The starting design was an 86-residue helical minibinder that laid its first two helices against a mostly loop-built surface of the expansin-like EG45 domain of rice Expansin-A17. Every structure and every effect on binding described here was predicted by computation, and none was measured.

Target sequence: GGACGYVSNDIVSLYSTKTAALSTPLFADGNGCGQCYELRCVKSPWCNPGSPSVVITGTNLCPPNWYLPNDDGGWCNPPRHHFDMAPPSFLKLAQRVAGIVPVQYRRVPCQRTGG

Starting binder sequence: DDDDVEGADQRPGLSEPARKLIRRARAFLRDLREAPASTLRLVLRQFPEMIAQMSEHFGAPMPDDIREKFRRRLERMAARAEAAEQ

A model of the two together, with the target as the first chain:
């Protein structure tokens, strides 16, 4: 499993399109694991029209790259709050060419339905 | 008063990889200047791994006394952030 210690059945659900690795402040030594977040792309020309939102589950740590600058490859370095999203969820928010976009986020109750 | 690491890369006898490592570490602390205390404490818990990763990447160890200066600066930064949050 990922850094959150999910078993192999949880690995199958992690193929779902609604997951993200969490940077250090969000991961918080595992306290972010299993938490759900509503994300919305803001303040980018690459945001999809209507500024749709997506709900994702935090599943693992997005590790720092301590040797890279925070604004040049070290996107998950503290103190940044960063969601390294599964690609299908990113594409709900923004165009692929953006690579990285600003988001607003909030913690929300997780949904238990498969749909 | 937070200059204890400022000239650390200028120490005589350091290899160029060690100087680069020290400069990277100092830049990283600069990026943390306004981080909340909770984030700084998380970084402190990862400090040995951070130094090990940087040392592996740059191909040189950080001298022990310089490493301790960086740890103490992070500790002071966390304490200042905690006081400001009261």
């Amino acid at each position: 499993g990922g850094a959150c210690g999910y078993v192999s059945n949880d690995i199958v659900s992690l193929y779902s399109t609604k997951t993200a690795a969490l940077s250090t402040p969000l991961f918080a030594d595992g306290n972010g694991c299993g938490q759900c977040y509503e994300l919305r792309c803001v303040k980018s020309p690459w945001c999809n029209p209507g500024s749709p939102s997506v709900v994702i589950t935090g599943t693992n740590l997005c590790p720092p790259n301590w040797y890279l600058p925070n604004d040049d490859g070290g996107w998950c370095n503290p103190p940044r709050h960063h969601f390294d999203m599964a690609p299908p969820s990113f594409l709900k928010l923004a165009q692929r060419v953006a690579g990285i976009v600003p988001v607003q986020y909030r913690r929300v109750p997780c949904q238990r339905t498969g749909g | 008063d937070d200059d204890d690491v400022e000239g650390a890369d200028q120490r005589p006898g350091l290899s160029e990889p060690a100087r680069k490592l020290i400069r990277r570490a100092r830049a990283f602390l600069r990026d943390l200047r306004e981080a909340p205390a909770s984030t700084l404490r998380l970084v402190l818990r990862q400090f040995p791994e951070m130094i090990a990763q940087m040392s592996e990447h740059f191909g040189a160890p950080m001298p022990d006394d310089i490493r301790e200066k960086f740890r103490r600066r992070l500790e002071r930064m966390a304490a200042r952030a905690e006081a400001a949050e009261q």

From binder helix 1, Arg24, Phe28, Asp31 and Leu32 met the target's Trp66 to Asn70 loop and its Pro78 and Pro79. Helix 2 gathered Gln46, Met50, Gln53, Met54, His57 and Phe58 around target Trp66 and Tyr67, while its Arg45 formed a salt bridge with target Asp29. Each variant was made from, and compared with, the working design, meaning the best binder so far. All mutations were in the binder.

F28L+V43W changed Phe28, which lay against target Trp66 and Pro78, and Val43 in helix 2, which also touched Pro78. The pair was predicted to impair binding severely, and no reliable complex emerged. Losing an aromatic face or crowding the proline with tryptophan could each have been responsible.

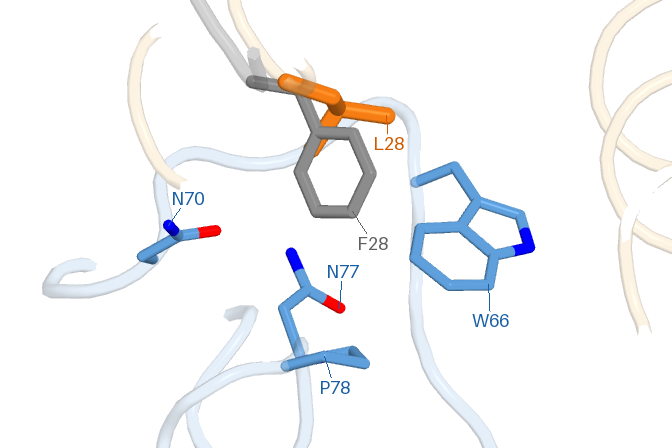
F28L beside target Trp66, Asn70, Asn77 and Pro78, with the old side chain gray, the new one orange and target residues blue. Only one of the repeated predictions is pictured each time, with dashes for its possible hydrogen bonds; the text follows the consensus of the predictions, so the two can differ.

M50I replaced a helix 2 methionine resting on target Trp66. Predicted binding was reduced. Isoleucine still reached the ring, but helix 1 lost contacts with target Pro78 and a hydrogen bond to Asn70, while binder Arg24 gained bonds to the loop backbone. The stiffer, branched side chain may have shifted how the binder sat.

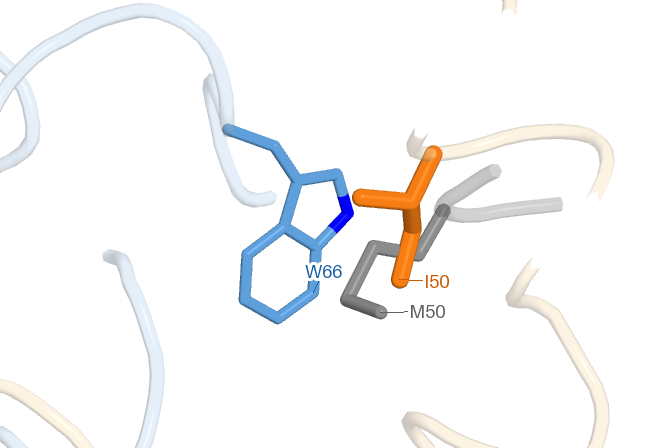
M50I next to target Trp66.

Leu42 in helix 2 touched target Thr24, Ala28 and Asp29, and L42K made it a lysine. This was predicted to be very harmful, leaving the binder's placement uncertain. Despite the nearby aspartate, the site probably needed nonpolar packing more than another positive charge.

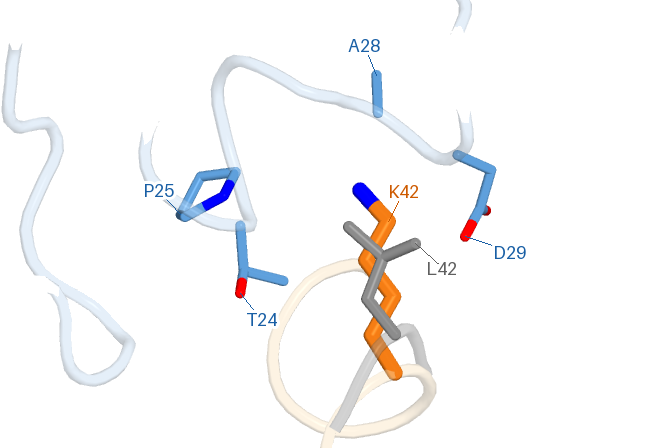
L42K with target Thr24, Pro25, Ala28 and Asp29.

R24F+F28Q altered two helix 1 residues, the arginine lying on target Tyr67 and Leu68 and the phenylalanine on Trp66 and Pro78. Predicted binding was improved, and this became the working design. Phe24 kept the arginine's partners and added target Pro69. Gln28 also touched Pro69, and it hydrogen-bonded to the backbone of target Leu68 and to both backbone and side chain of Asn70. An amide can both donate and accept hydrogen bonds, which plausibly suited this loop, although neither mutation could be credited alone.

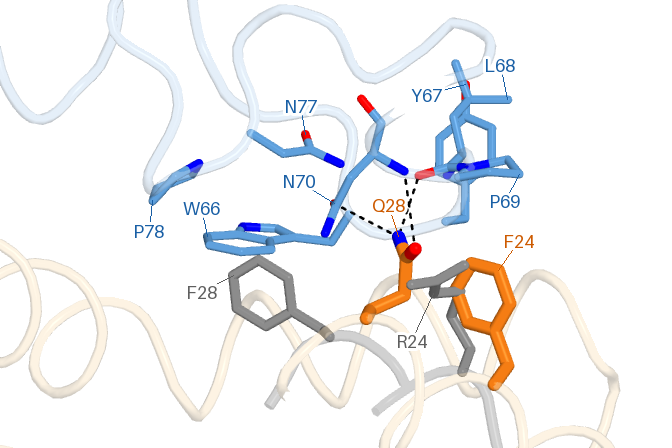
R24F+F28Q with target Trp66 through Asn70, Asn77 and Pro78.

Q28T+D31V replaced that glutamine along with Asp31, which hydrogen-bonded to target Asn70 and touched Pro79. Predicted binding fell sharply, with no dependable docking. Threonine is shorter than glutamine and valine's side chain cannot hydrogen-bond, so the polar hold on Asn70 may have failed.

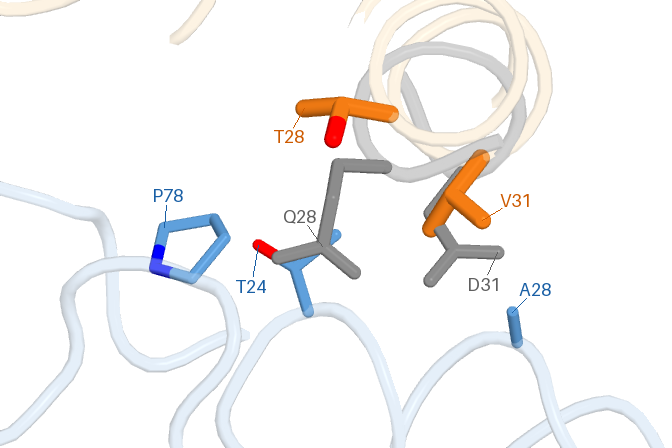
Q28T+D31V near target Thr24, Ala28 and Pro78, with the old binder laid onto the new pose.

In F24W+Q46M, the ring on target Tyr67, Leu68 and Pro69 was enlarged, and a helix 2 glutamine touching Trp66 became methionine. Together they were predicted to impair binding greatly. The modelled complex was too uncertain to show which mutation was responsible.

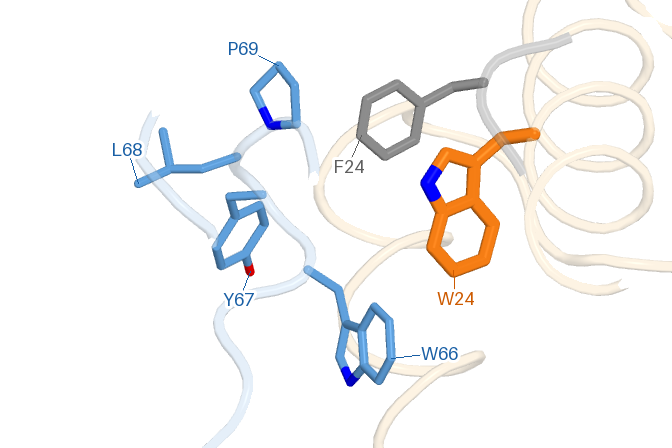
F24W beside target Trp66, Tyr67, Leu68 and Pro69.

H57R lengthened a helix 2 residue that leaned on target Tyr67. Predicted binding was essentially unchanged, and the working design kept histidine. Arginine added a hydrogen bond to the Tyr67 backbone and contact with Pro69, but binder Phe24 left target Tyr67 and Leu68, and binder Gln28 traded its bond to Leu68 for one to Pro78. Gains and losses may have cancelled.

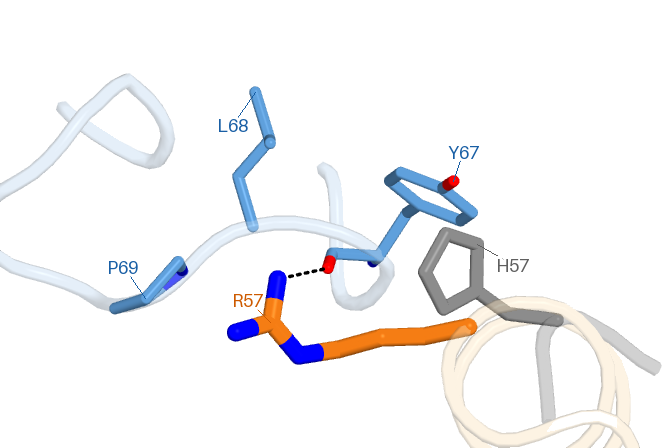
H57R with target Tyr67, Leu68 and Pro69.

D31E added a methylene to the helix 1 acid that bonded to target Asn70 and touched Pro79. It was predicted to be harmless but was not kept. Glutamate rested against Asn70 without the hydrogen bond, and binder Gln28 shifted some of its bonding toward the backbone of target Trp66. The aspartate's bond thus seemed dispensable.

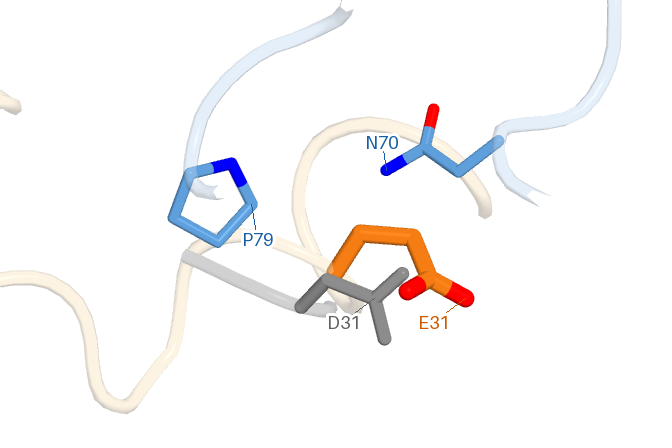
D31E near target Asn70 and Pro79.

L42I exchanged the leucine on target Thr24 and Asp29 for its isomer. The mutation was predicted to improve binding and joined the working design. Isoleucine touched the same two residues, so the contacts did not explain the gain, though a subtly better fit was possible.

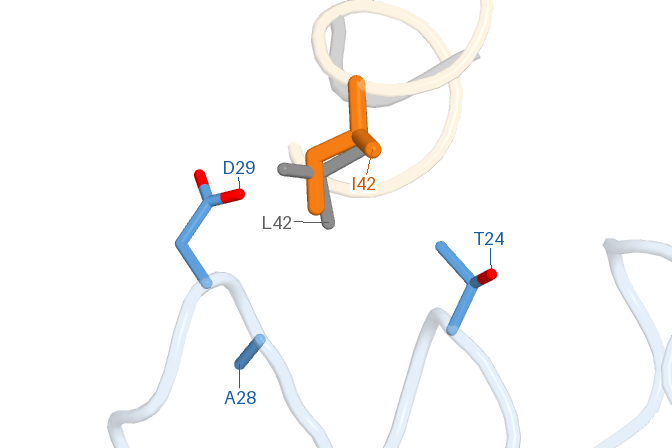
L42I with target Thr24, Ala28 and Asp29.

T39F+R45K changed two helix 2 residues: Thr39, which only grazed target Pro25, Pro78 and Pro79, and Arg45, the salt-bridge partner of target Asp29. Predicted binding was greatly reduced, and the binder found no well-defined position. The phenyl ring may have been too large, or lysine may have paired less well than arginine.

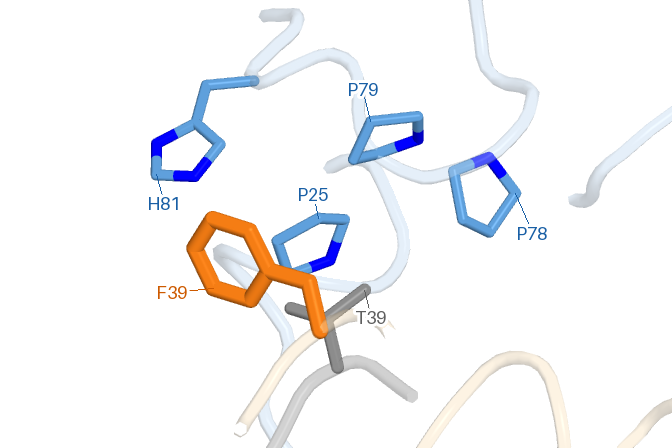
T39F among target Pro25, Pro78, Pro79 and His81.

Q46M, at the glutamine touching target Trp66, was next made alone. It left predicted binding about the same and was not adopted. Methionine touched target Pro64 as well as Trp66, while helix 1 lost some loop contacts. This tolerance pointed to the bulkier Trp24 as the likelier problem in F24W+Q46M, although that pair had been made before L42I.

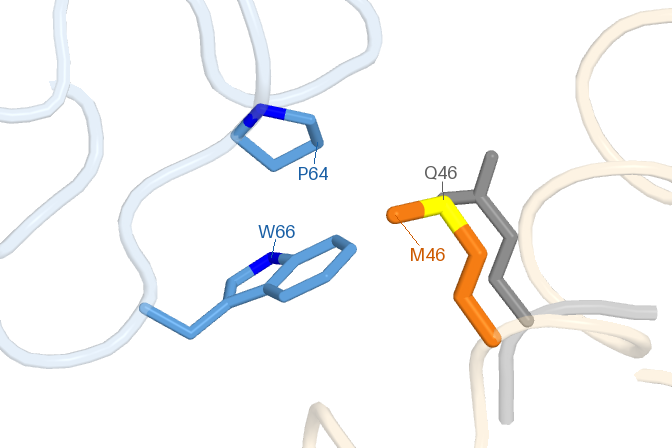
Q46M beside target Pro64 and Trp66.

F24R+Q28K put positive charges in place of the ring on target Tyr67 to Pro69 and the amide bonded to Leu68 and Asn70. The combination was predicted to be very harmful. Both new residues still hydrogen-bonded to the loop, Arg24 to target Tyr67 and Lys28 to Trp66, Leu68 and Asn70, so the contacts offered little explanation. Partly burying two charges against an uncharged loop may have cost more than those bonds repaid.

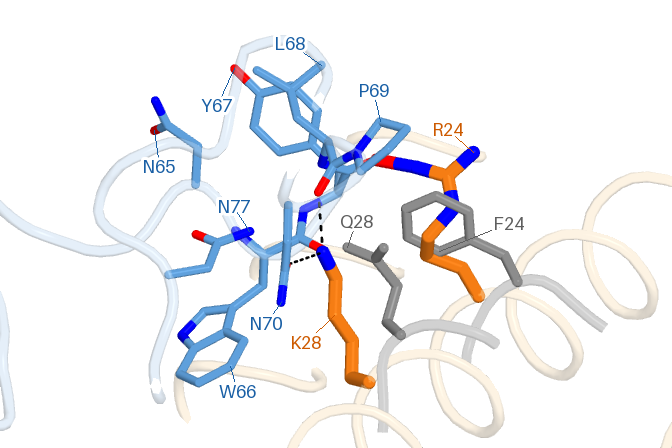
F24R+Q28K with target Asn65 through Asn70 and Asn77.

Q28N shortened by one carbon the side chain bonded to target Leu68 and Asn70. Predicted binding dropped steeply, and no trustworthy arrangement was found. Because the amide was retained, the result suggested that its reach mattered, though asparagine is also less favorable in a helix.

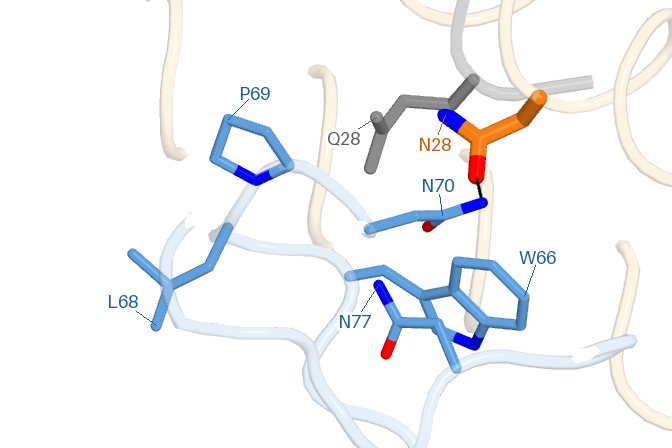
Q28N near target Trp66, Leu68, Pro69, Asn70 and Asn77.

Met54 in helix 2 lay against target Trp66, and M54W gave it an indole of its own. This was predicted to impair binding severely, with no clear binding mode. A flexible methionine can mould itself to a ring, whereas a rigid tryptophan probably lacked room.

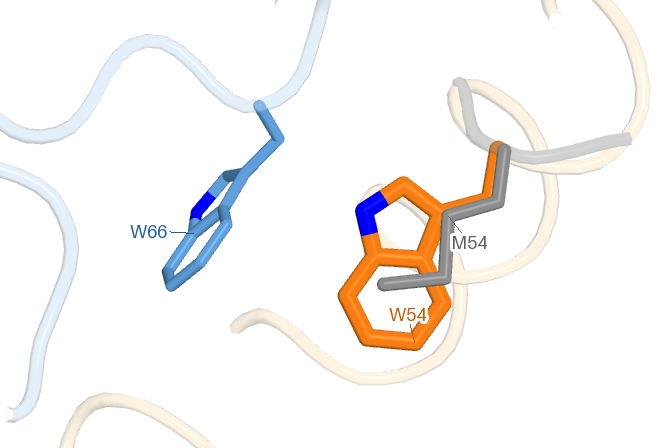
M54W and target Trp66, with the old binder laid onto the new pose.

Q28R placed a long, charged side chain where glutamine bonded to target Leu68 and Asn70. Predicted binding was reduced. Arginine turned instead to target Trp66, touching it and bonding to its backbone, and binder Phe24 lost contact with Leu68 and Pro69. The extra length apparently did not fit the spacing that glutamine matched.

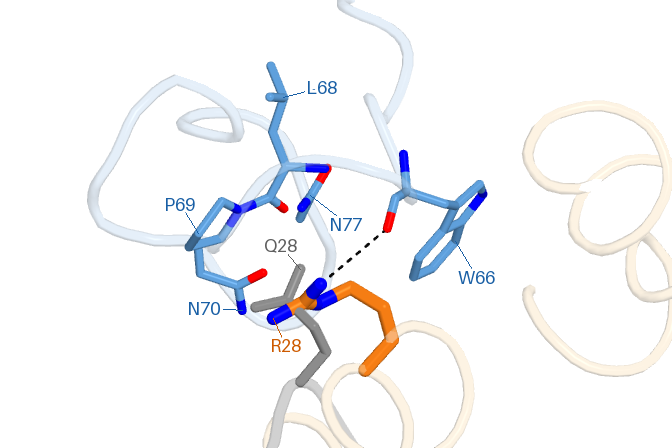
Q28R with target Trp66, Leu68, Pro69, Asn70 and Asn77.

Q10D+R45E introduced acids at Gln10, a loop residue with no lasting target contact, and at Arg45, which paired with target Asp29. The variant was predicted to be very harmful and could not be placed reliably. Repulsion from Asp29 was the likelier cause, but the pair alone could not establish it.

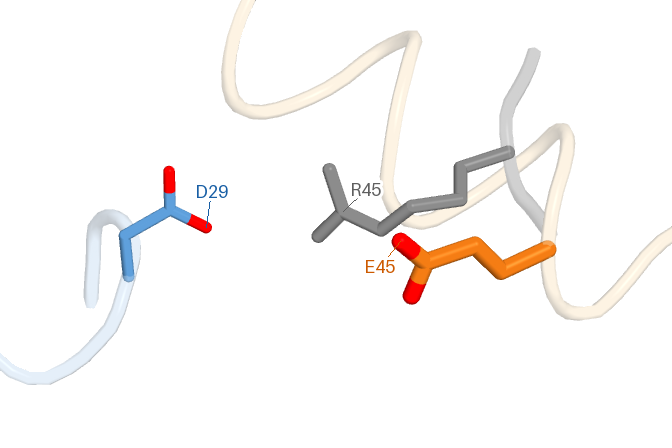
The R45E mutation of Q10D+R45E, with target Asp29.

R45E by itself reversed the charge facing target Asp29. Predicted binding was again greatly reduced, without a credible complex. The reversal was therefore sufficient without Q10D, presumably because it turned a salt bridge into a meeting of two carboxylates.

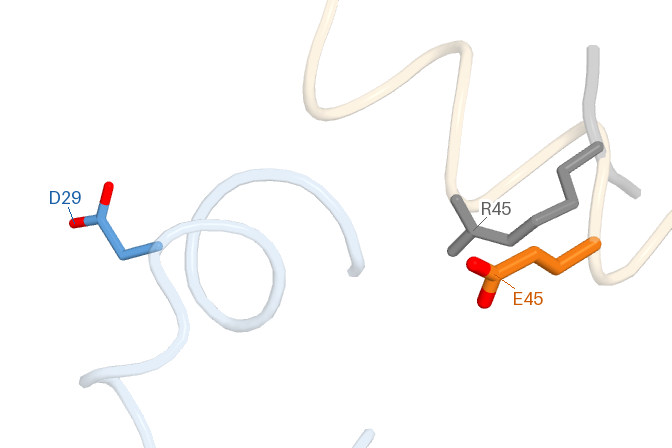
R45E alone, with target Asp29.

A78L enlarged a helix 3 alanine that had no regular contact with the target. Predicted binding was effectively unchanged, and alanine was retained. Leucine likewise stayed clear of the target, which probably explained the lack of effect.

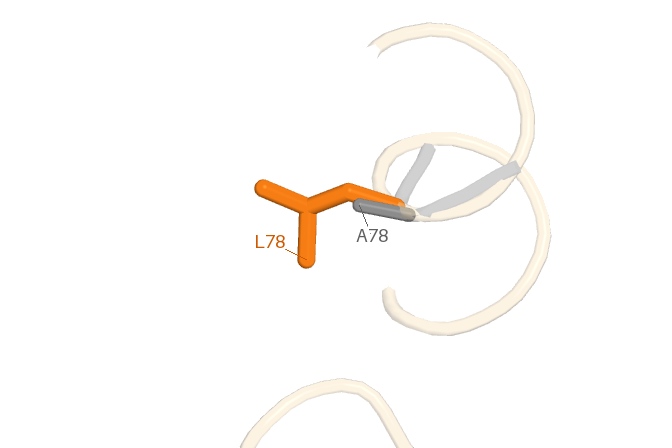
A78L, with no target residue close enough to be drawn.

H57R, at the histidine on target Tyr67, was then made in the working design that carried Ile42. This time it was predicted to be helpful and was kept. As before, arginine bonded to the Tyr67 backbone and lay against Tyr67 and Pro69, while binder Phe24 let go of Tyr67 and Leu68. Now, however, binder Gln28 retained its bond to target Leu68 and added packing against Asn70, and binder Glu56 reached Tyr67. Preserving the glutamine's bonds may have tipped the balance, although the contacts did not reveal how Ile42 would contribute.

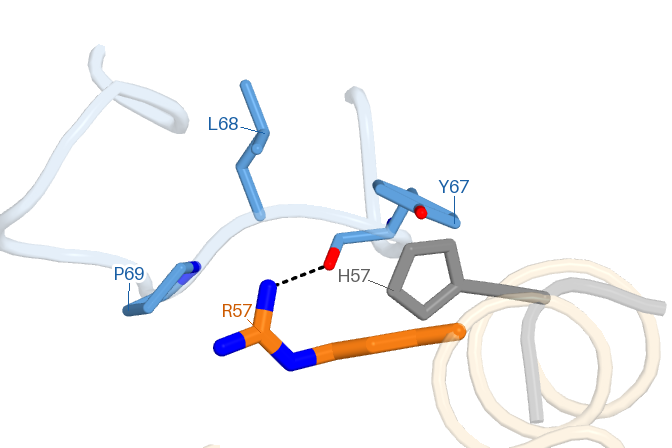
H57R in the Ile42 binder, with target Tyr67, Leu68 and Pro69.

The best design overall carried R24F+F28Q+L42I+H57R. Its predicted binding was greatly improved over the start, and its interface was modelled with confidence.

Final binder sequence: DDDDVEGADQRPGLSEPARKLIRFARAQLRDLREAPASTLRIVLRQFPEMIAQMSERFGAPMPDDIREKFRRRLERMAARAEAAEQ

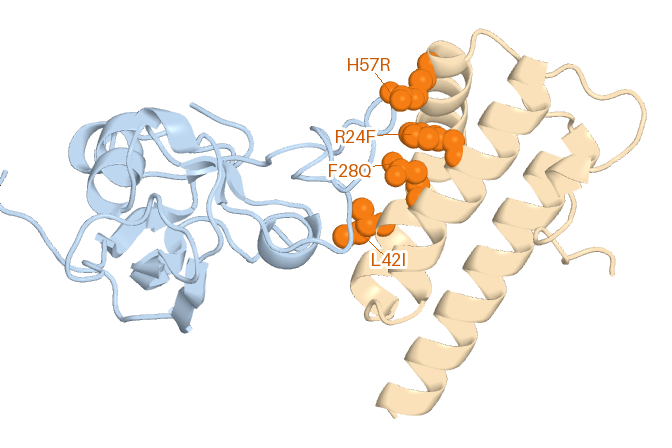
The whole final complex, with the target pale blue, the binder pale orange and the side chains that differ from the start as orange spheres.

Taken together, the predictions favored a binder that met the target's Trp66 to Asn70 loop with both hydrogen bonds and packing. On helix 1, that meant glutamine at position 28, a neutral amide long enough to reach the loop backbone, paired with phenylalanine at 24 against target Pro69. Either acid served at binder position 31, and Leu32 and Val43 supplied nonpolar contact with the target's Pro78 and Pro79 patch. On helix 2, the predictions favored flexible methionines at 50 and 54 against target Trp66, isoleucine at 42 beside target Thr24, arginine at 45 opposite target Asp29 and, with Ile42 present, arginine at 57 along target Tyr67. They disfavored a shorter amide or a positive charge at 28, lysine at 42, an acid at 45, and branching at 50 or a bulky ring at 54, where the binder had to fit around the target's tryptophan.